# Reading a nanobody interface with a STAS/SEC14 domain

The target, a STAS/SEC14 domain-containing protein from Thalassomonas: MKEMKKHGVVTLNWQANLLVLRAYGPFNEEGIEAIFHEAQQSVINRQLQSWNRLEILDDETLGSPAVLNRVKDLYTWFENNGCEHTALVVSNCVQIYVAEELLKSKAKIFRDLDAAKKWLSEQP

The starting binder, a nanobody: QVQLQESGGGLVQAGGSLRLSCAASGNTSNIAATGWYRQAPGKEREFVAGISSDGRTLYADSVKGRFTISRDNAKNTVYLQMNSLKPEDTAVYYCAVPEWDDSTGALKKKYWGQGTQVTVSS

Predicted structure:
């Protein structure tokens, strides 16, 4: 059986204790698995006890239910591994339904990047 | 302040159809989207279908191909057409509207409707 081609790209960039994660969709299962591993290693390598996350979705970010379940696993892993506050910046309103299924009480959804950055800077 | 009224529920036999309505009133200028959710006895509320202000739609896998969400902007009303109903679709159906907070730019807590009962007999 041939391996399925990966779809979707995520970039990771640390700014002190803030992980900036940019998603460029759409994603398939192979794409999200690669991202899962890369994101976990990036967090482990930083050795931070507490950190925050800014996640920015492009207009094309979308995934199947299987992809979204895996994203939920990754978000849970982040929360269990020191992620205190998350700001999620959506590019379209359909992404809101997906985000609300995935996010916990310490996360907020924004339509504007500057608003998200401001909110994160105000967190303890 | 947004007020929501669900209607269109009832008792129907398996294989039947119902159309739910969610009418919004009050200050609707910051509504980001309208979603339908359902809650069966003893279960958590779950997402069913949503339609964003730009018209994009999303469906839960369990209802794809059977349910259709649509909007009538003139009436400020969102509809959920439910076809090929199954006993497992039995639940109280709620509509909800997330709104943007103009001052912070963040998504506000959802406003919920009162719910409408859908009962599908086998």
């Amino acid at each position: 059986m041939k391996e399925m081609k990966k779809h979707g790209v995520v970039t990771l960039n640390w700014q002190a204790n803030l992980l900036v994660l940019r998603a460029y969709g759409p994603f398939n299962e192979e794409g999200i698995e690669a991202i899962f591993h890369e994101a976990q290693q990036s967090v482990i390598n930083r050795q931070l006890q507490s950190w925050n996350r800014l996640e920015i979705l492009d207009d094309e970010t979308l995934g199947s239910p299987a992809v979204l379940n895996r994203v939920k696993d990754l978000y849970t892993w982040f929360e269990n591994n020191g992620c205190e506050h998350t700001a999620l910046v959506v590019s379209n309103c359909v992404q809101i339904y997906v985000a609300e299924e995935l996010l916990k009480s310490k996360a907020k959804i924004f339509r504007d990047l500057d608003a998200a950055k401001k909110w994160l800077s105000e967190q303890p | 302040q947004v007020q929501l009224q669900e209607s269109g529920g009832g008792l129907v036999q398996a294989g039947g159809s119902l159309r739910l309505s969610c009418a919004a009133s009050g200050n609707t200028s910051n509504i980001a989207a309208t979603g339908w959710y359902r809650q069966a006895p003893g279960k958590e509320r779950e997402f069913v279908a949503g339609i964003s202000s730009d018209g994009r739609t999303l469906y839960a896998d369990s209802v794809k191909g059977r349910f259709t969400i649509s909007r009538d902007n003139a009436k400020n009303t969102v509809y959920l057409q439910m076809n090929s109903l199954k006993p497992e679709d039995t639940a109280v159906y709620y509509c909800a509207v997330p709104e943007w907070d103009d001052s912070t730019g963040a998504l506000k807590k959802k406003y919920w409707g009162q719910g409408t009962q859908v009962t599908v007999s086998s």

The site centers on a helical stretch of the target that presents C93, V94, I96, Y97 and E100. Beside it lie the strand residues V90, K108, I109 and F110, with D59, N92 and R111 in neighboring loops. The nanobody's CDR1 and CDR2 loops meet the helix, while CDR3 reaches across helix and strands. Numbering runs sequentially along each chain and follows no antibody scheme.

All the structures and binding changes here are computed rather than measured. Each variant is built on, and compared with, the baseline, meaning the best design so far.

## CDR1 and CDR2 against the helix

Relative to the baseline, A to N at position 33 in CDR1 weakens the predicted association. The alanine packs against the target's Y97, whereas the asparagine leans on C93 and makes a backbone hydrogen bond to Y97. Binder L107 also loses contact with target I96. A larger, polar side chain may sit poorly on this mostly nonpolar patch.

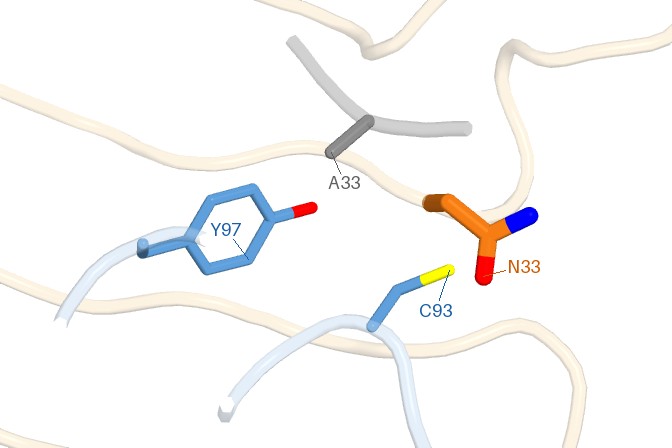
A to N at position 33 near target C93 and Y97, with the old side chain gray, the new one orange and target residues blue. Each close-up shows one of several predicted models, with close polar atoms joined by dashes; the text follows the consensus of the predictions, so the two can differ.

As far as predicted binding goes, S to A at position 52 in CDR2 is neutral. Both residues rest on target C93, so the hydroxyl appears dispensable. Framework D61 loses its contact with target P65 at no evident cost, and the baseline keeps its serine.

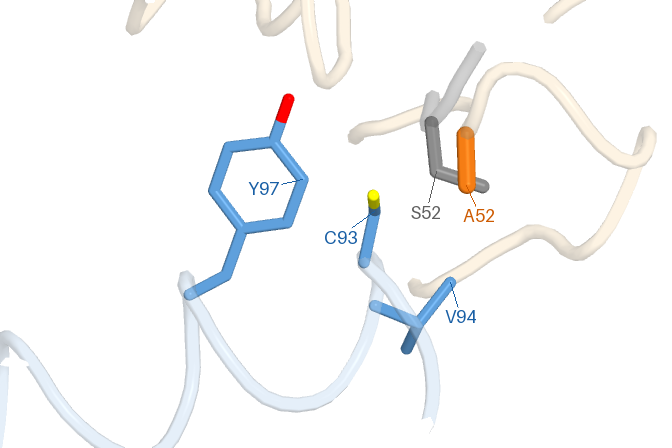
S to A at position 52, with target C93, V94 and Y97.

## CDR3 along the strand

Pairing A to N at position 33 with G to S at position 105 seems to disfavor complex formation in the model. N33 again trades target Y97 packing for C93. In CDR3, G105 only grazes the target, while S105 forms a backbone hydrogen bond with R111, and binder W100 slips off target V90. Since N33 is unfavorable alone, the serine need not be at fault.

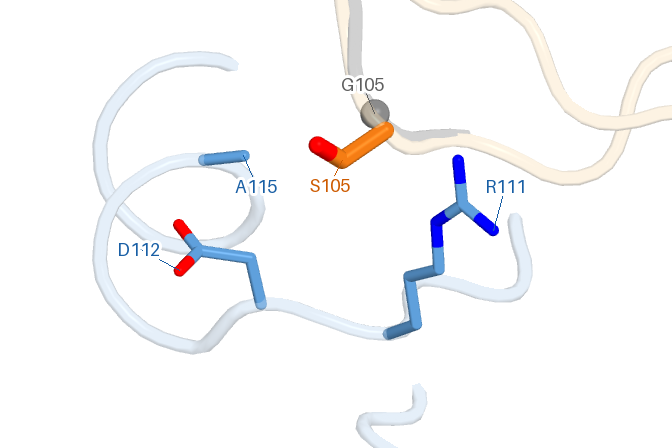
G to S at position 105, with target R111, D112 and A115.

With I to replace glycine, that is, G to I at position 105, the binder is predicted to bind far less readily. No reliable bound arrangement emerges, so there are no new contacts to read. The glycine lies close to target I109, F110, R111 and A115, where a bulky, branched side chain may lack room or distort the loop.

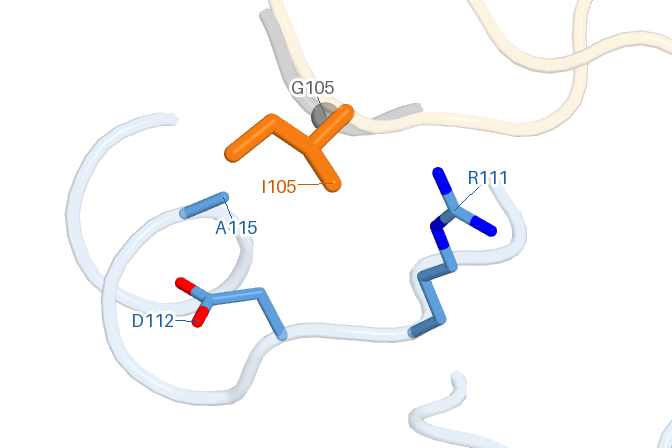
G to I at position 105, with target R111, D112 and A115.

Together, G to K at position 50 and L to S at position 107 greatly weaken the predicted association. Again the complex cannot be modelled with confidence. In the baseline, G50 in CDR2 skims target Y97, and L107 packs against target I96 and I109 while pairing its backbone with I109. Crowding by lysine and loss of leucine's hydrophobic surface are both plausible causes, and this variant cannot separate them.

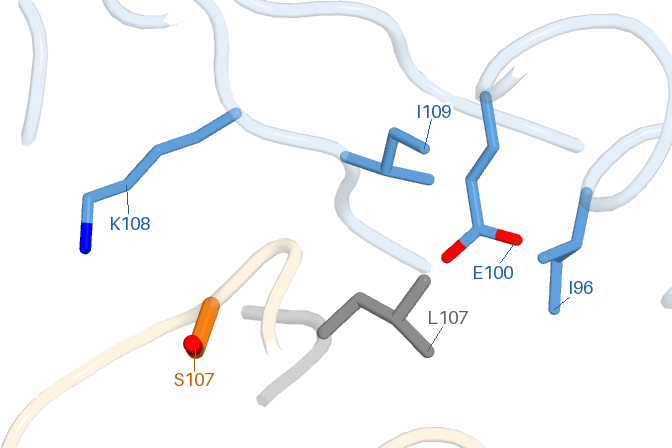
L to S at position 107, laid onto the baseline's pose, with target I96, E100, K108 and I109.

For predicted binding, A to Y at position 106 is detrimental. The tyrosine keeps alanine's contact with target F110 and adds K108, and framework Y37 gains a hydrogen bond to target E100. However, binder S52 leaves target C93, W100 leaves V90, and D102 loses its salt bridge to R111. Accommodating the ring apparently costs more elsewhere than it earns locally.

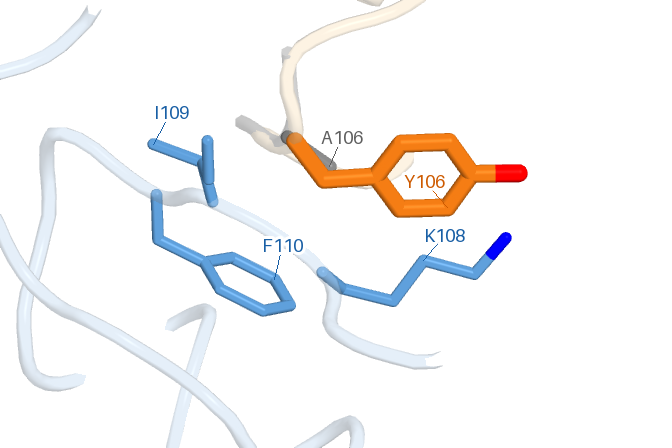
A to Y at position 106, with target K108, I109 and F110.

## Charged residues around the helix

In the model, R to N at position 56 seems to disfavor complex formation. This CDR2 arginine forms a salt bridge with target D59 and packs on N92 and V94. The shorter, uncharged asparagine retains only N92. Some packing appears elsewhere, but the binder's D102 also loses its salt bridge to target R111, among other contacts. Arginine's charge and reach probably both help hold this edge.

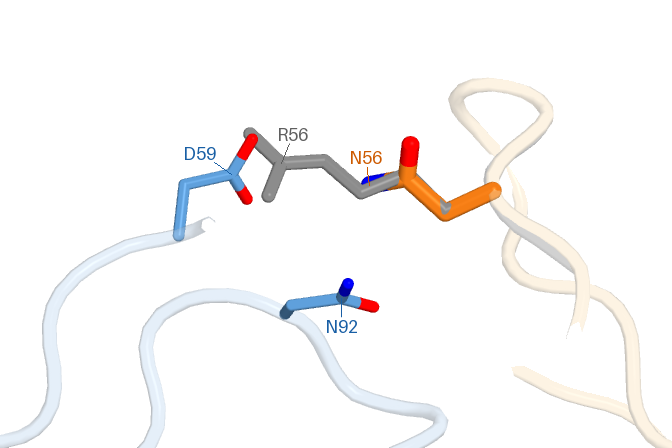
R to N at position 56, with the old binder laid onto the new pose and target D59 and N92 shown.

With P to H at position 98 in CDR3, the binder is predicted to bind much more readily. Proline scarcely reaches target I96, but histidine packs on I96 and Y97 and hydrogen bonds to E100. Binder Y37 also gains a hydrogen bond to E100, and G105 pairs its backbone with target R111. A polar ring suits this meeting of nonpolar surface and carboxylate, and removing proline may also let the loop settle. This variant becomes the baseline.

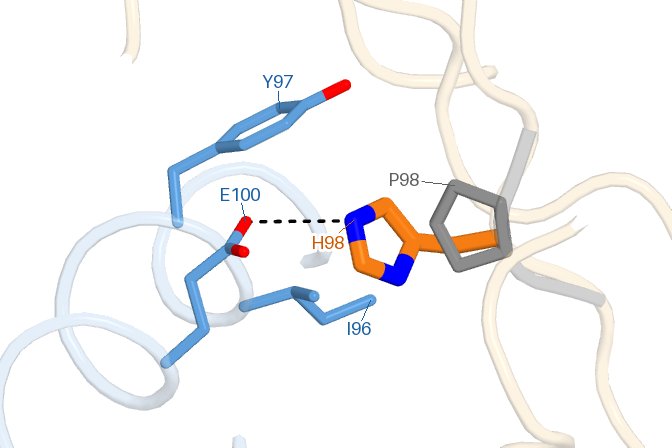
P to H at position 98, with target I96, Y97 and E100.

## The CDR2 and CDR3 faces

Combining S to A at position 52 with S to N at position 53 strengthens the predicted association. A52 now packs on target V94 as well as C93, while position 53 only brushes C93 either way. The extra nonpolar contact could help, but A52 alone was neutral on the earlier baseline and N53 is untested alone, so neither can take the credit. Both join H98 in the baseline.

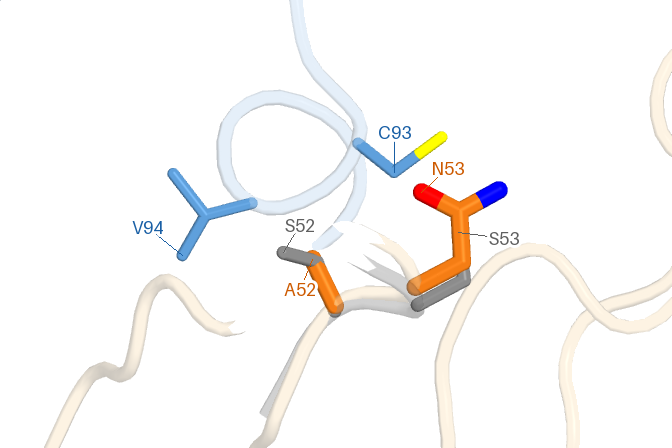
S to A at position 52 and S to N at position 53, with target C93 and V94.

For predicted binding, H to N at position 98 together with G to S at position 105 is neutral. N98 gives up target Y97 but keeps the I96 packing and the hydrogen bond to E100, and S105 preserves the backbone bond to target R111. In this pairing, at least, a smaller polar residue can stand in for the ring. The baseline is unchanged.

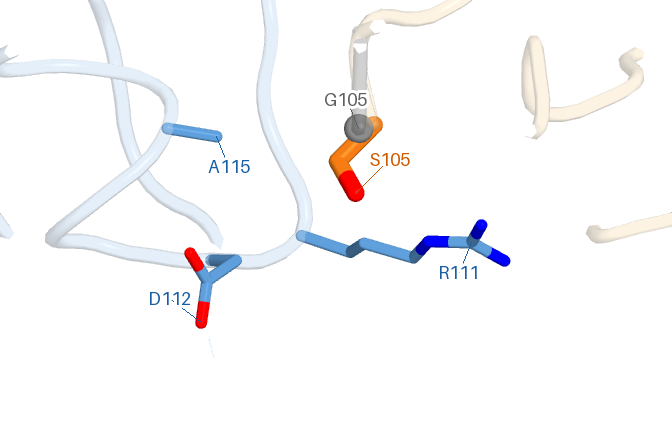
G to S at position 105, with target R111, D112 and A115.

A to M at position 52 seems to strongly disfavor the modelled complex. Methionine adds target Y97 to alanine's contacts with C93 and V94, and binder L58 reaches Y97 too. Yet binder A32 and W100 lose C93, and G35 loses its backbone hydrogen bond to Y97. The long side chain probably wedges apart surfaces that serine or alanine allows to meet.

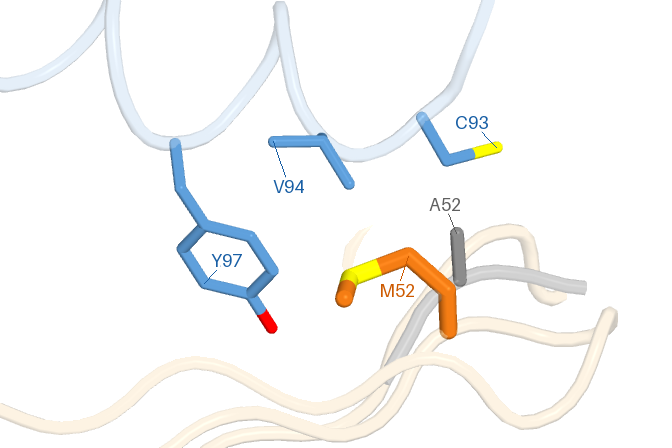
A to M at position 52, with target C93, V94 and Y97.

With I to T at position 51, the binder is expected to bind as before. Neither CDR2 residue makes more than glancing contact with target Y97, which may explain why added polarity matters little. I51 stays.

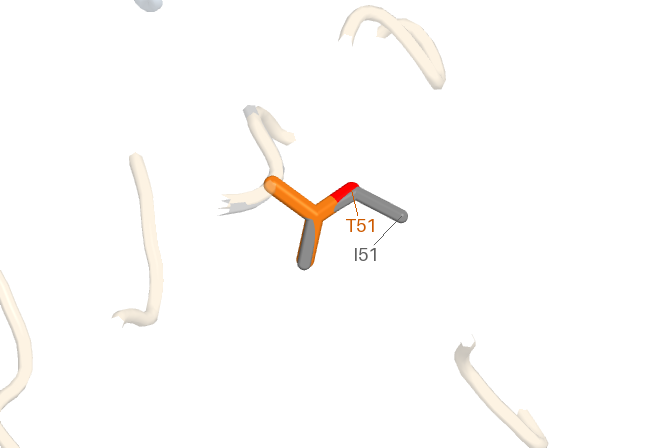
I to T at position 51, with no target residue close enough to draw.

Substituting A to G at position 106 does not appreciably alter the predicted association. Packing on target F110 fades to a light touch, and binder H98 loses its hydrogen bond to target E100. Neither contact appears essential here, although the baseline retains A106.

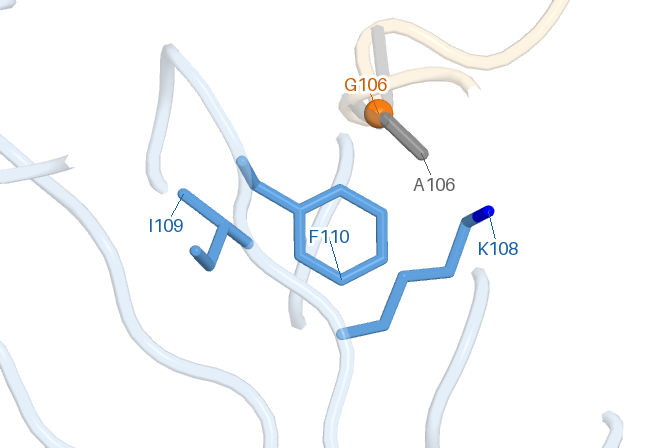
A to G at position 106, with target K108, I109 and F110.

## Around target V94 and Y97

As far as predicted binding goes, A to W at position 33 is detrimental. Tryptophan touches target V94 in addition to Y97, and binder L58 gains Y97. But the backbone hydrogen bonds from binder T34 and G35 to Y97 disappear, as does H98's packing on that ring. Taken with the asparagine result, this suggests that position 33 has little room to spare.

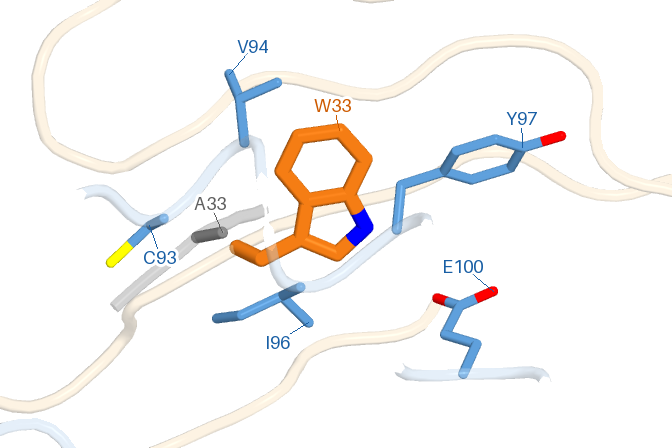
A to W at position 33, with target C93, V94, I96, Y97 and E100.

Making L to Q at position 58 along with T to Y at position 104 seems to disfavor the modelled complex. In CDR2, L58 packs on target V94, whereas Q58 lies against Y97 instead. Position 104 in CDR3 remains at the fringe of target F110 and A115. Losing the leucine-valine contact is a reasonable explanation, though the substitutions are not tested separately.

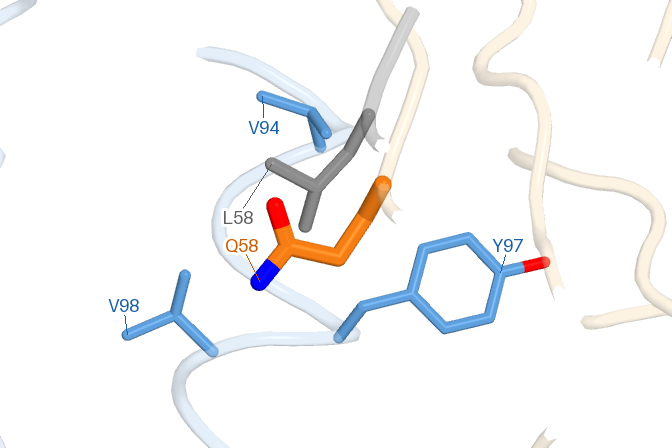
L to Q at position 58, with target V94, Y97 and V98.

With I to L at position 51, the binder is again expected to bind as before. Leucine, like isoleucine and threonine, hardly meets target Y97, and the baseline stands.

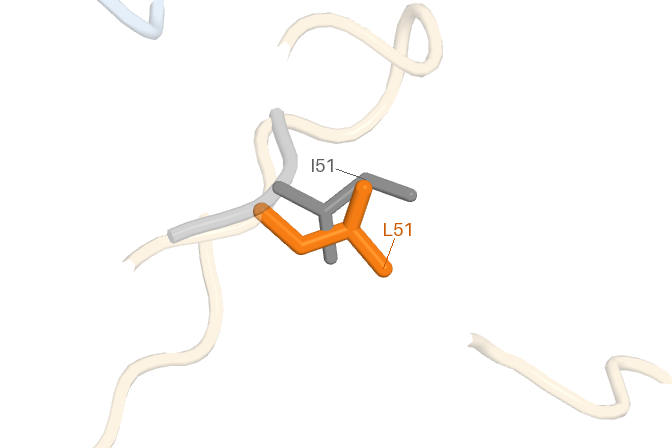
I to L at position 51, with no target residue close enough to draw.

## What the target favors

The best design carries A52, N53 and H98. Its interface is modelled with confidence, and its predicted binding is far better than that of the starting nanobody.

Its sequence: QVQLQESGGGLVQAGGSLRLSCAASGNTSNIAATGWYRQAPGKEREFVAGIANDGRTLYADSVKGRFTISRDNAKNTVYLQMNSLKPEDTAVYYCAVHEWDDSTGALKKKYWGQGTQVTVSS

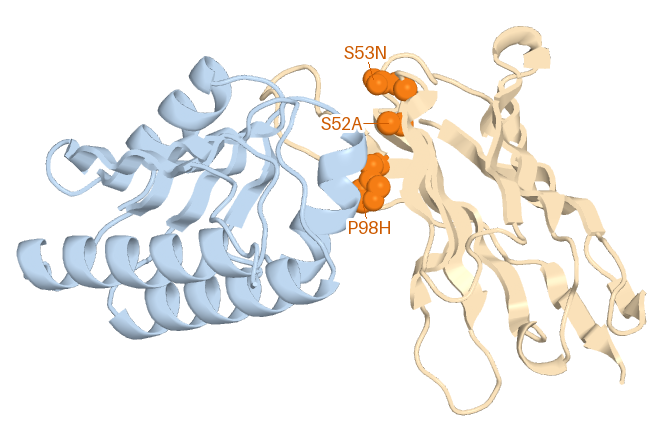
The final complex, with the target pale blue, the binder pale orange and side chains that differ from the start as orange spheres.

The predictions favor a close fit around target Y97, with binder A33 and F47 against the ring and the backbone of T34 and G35 hydrogen bonded to it. At binder position 98 they favor a polar side chain that can cover target I96 and reach E100, with histidine the best supported choice.

Binder W100 and L107 supply broad hydrophobic contact across target I96 and the strands, and L58 covers V94, although none is tested alone. Salt bridges border this core, joining binder R56 to target D59, binder D102 to target R111, and binder K110 to target E100. Of these binder residues, only R56 is substituted, and the predictions prefer keeping it.

Binder position 51 tolerates modest changes, but the predictions favor small residues at 33, 52, 105 and 106. Bulk at those positions is the main thing to avoid, since even a side chain that gains contacts of its own can displace those of its neighbors.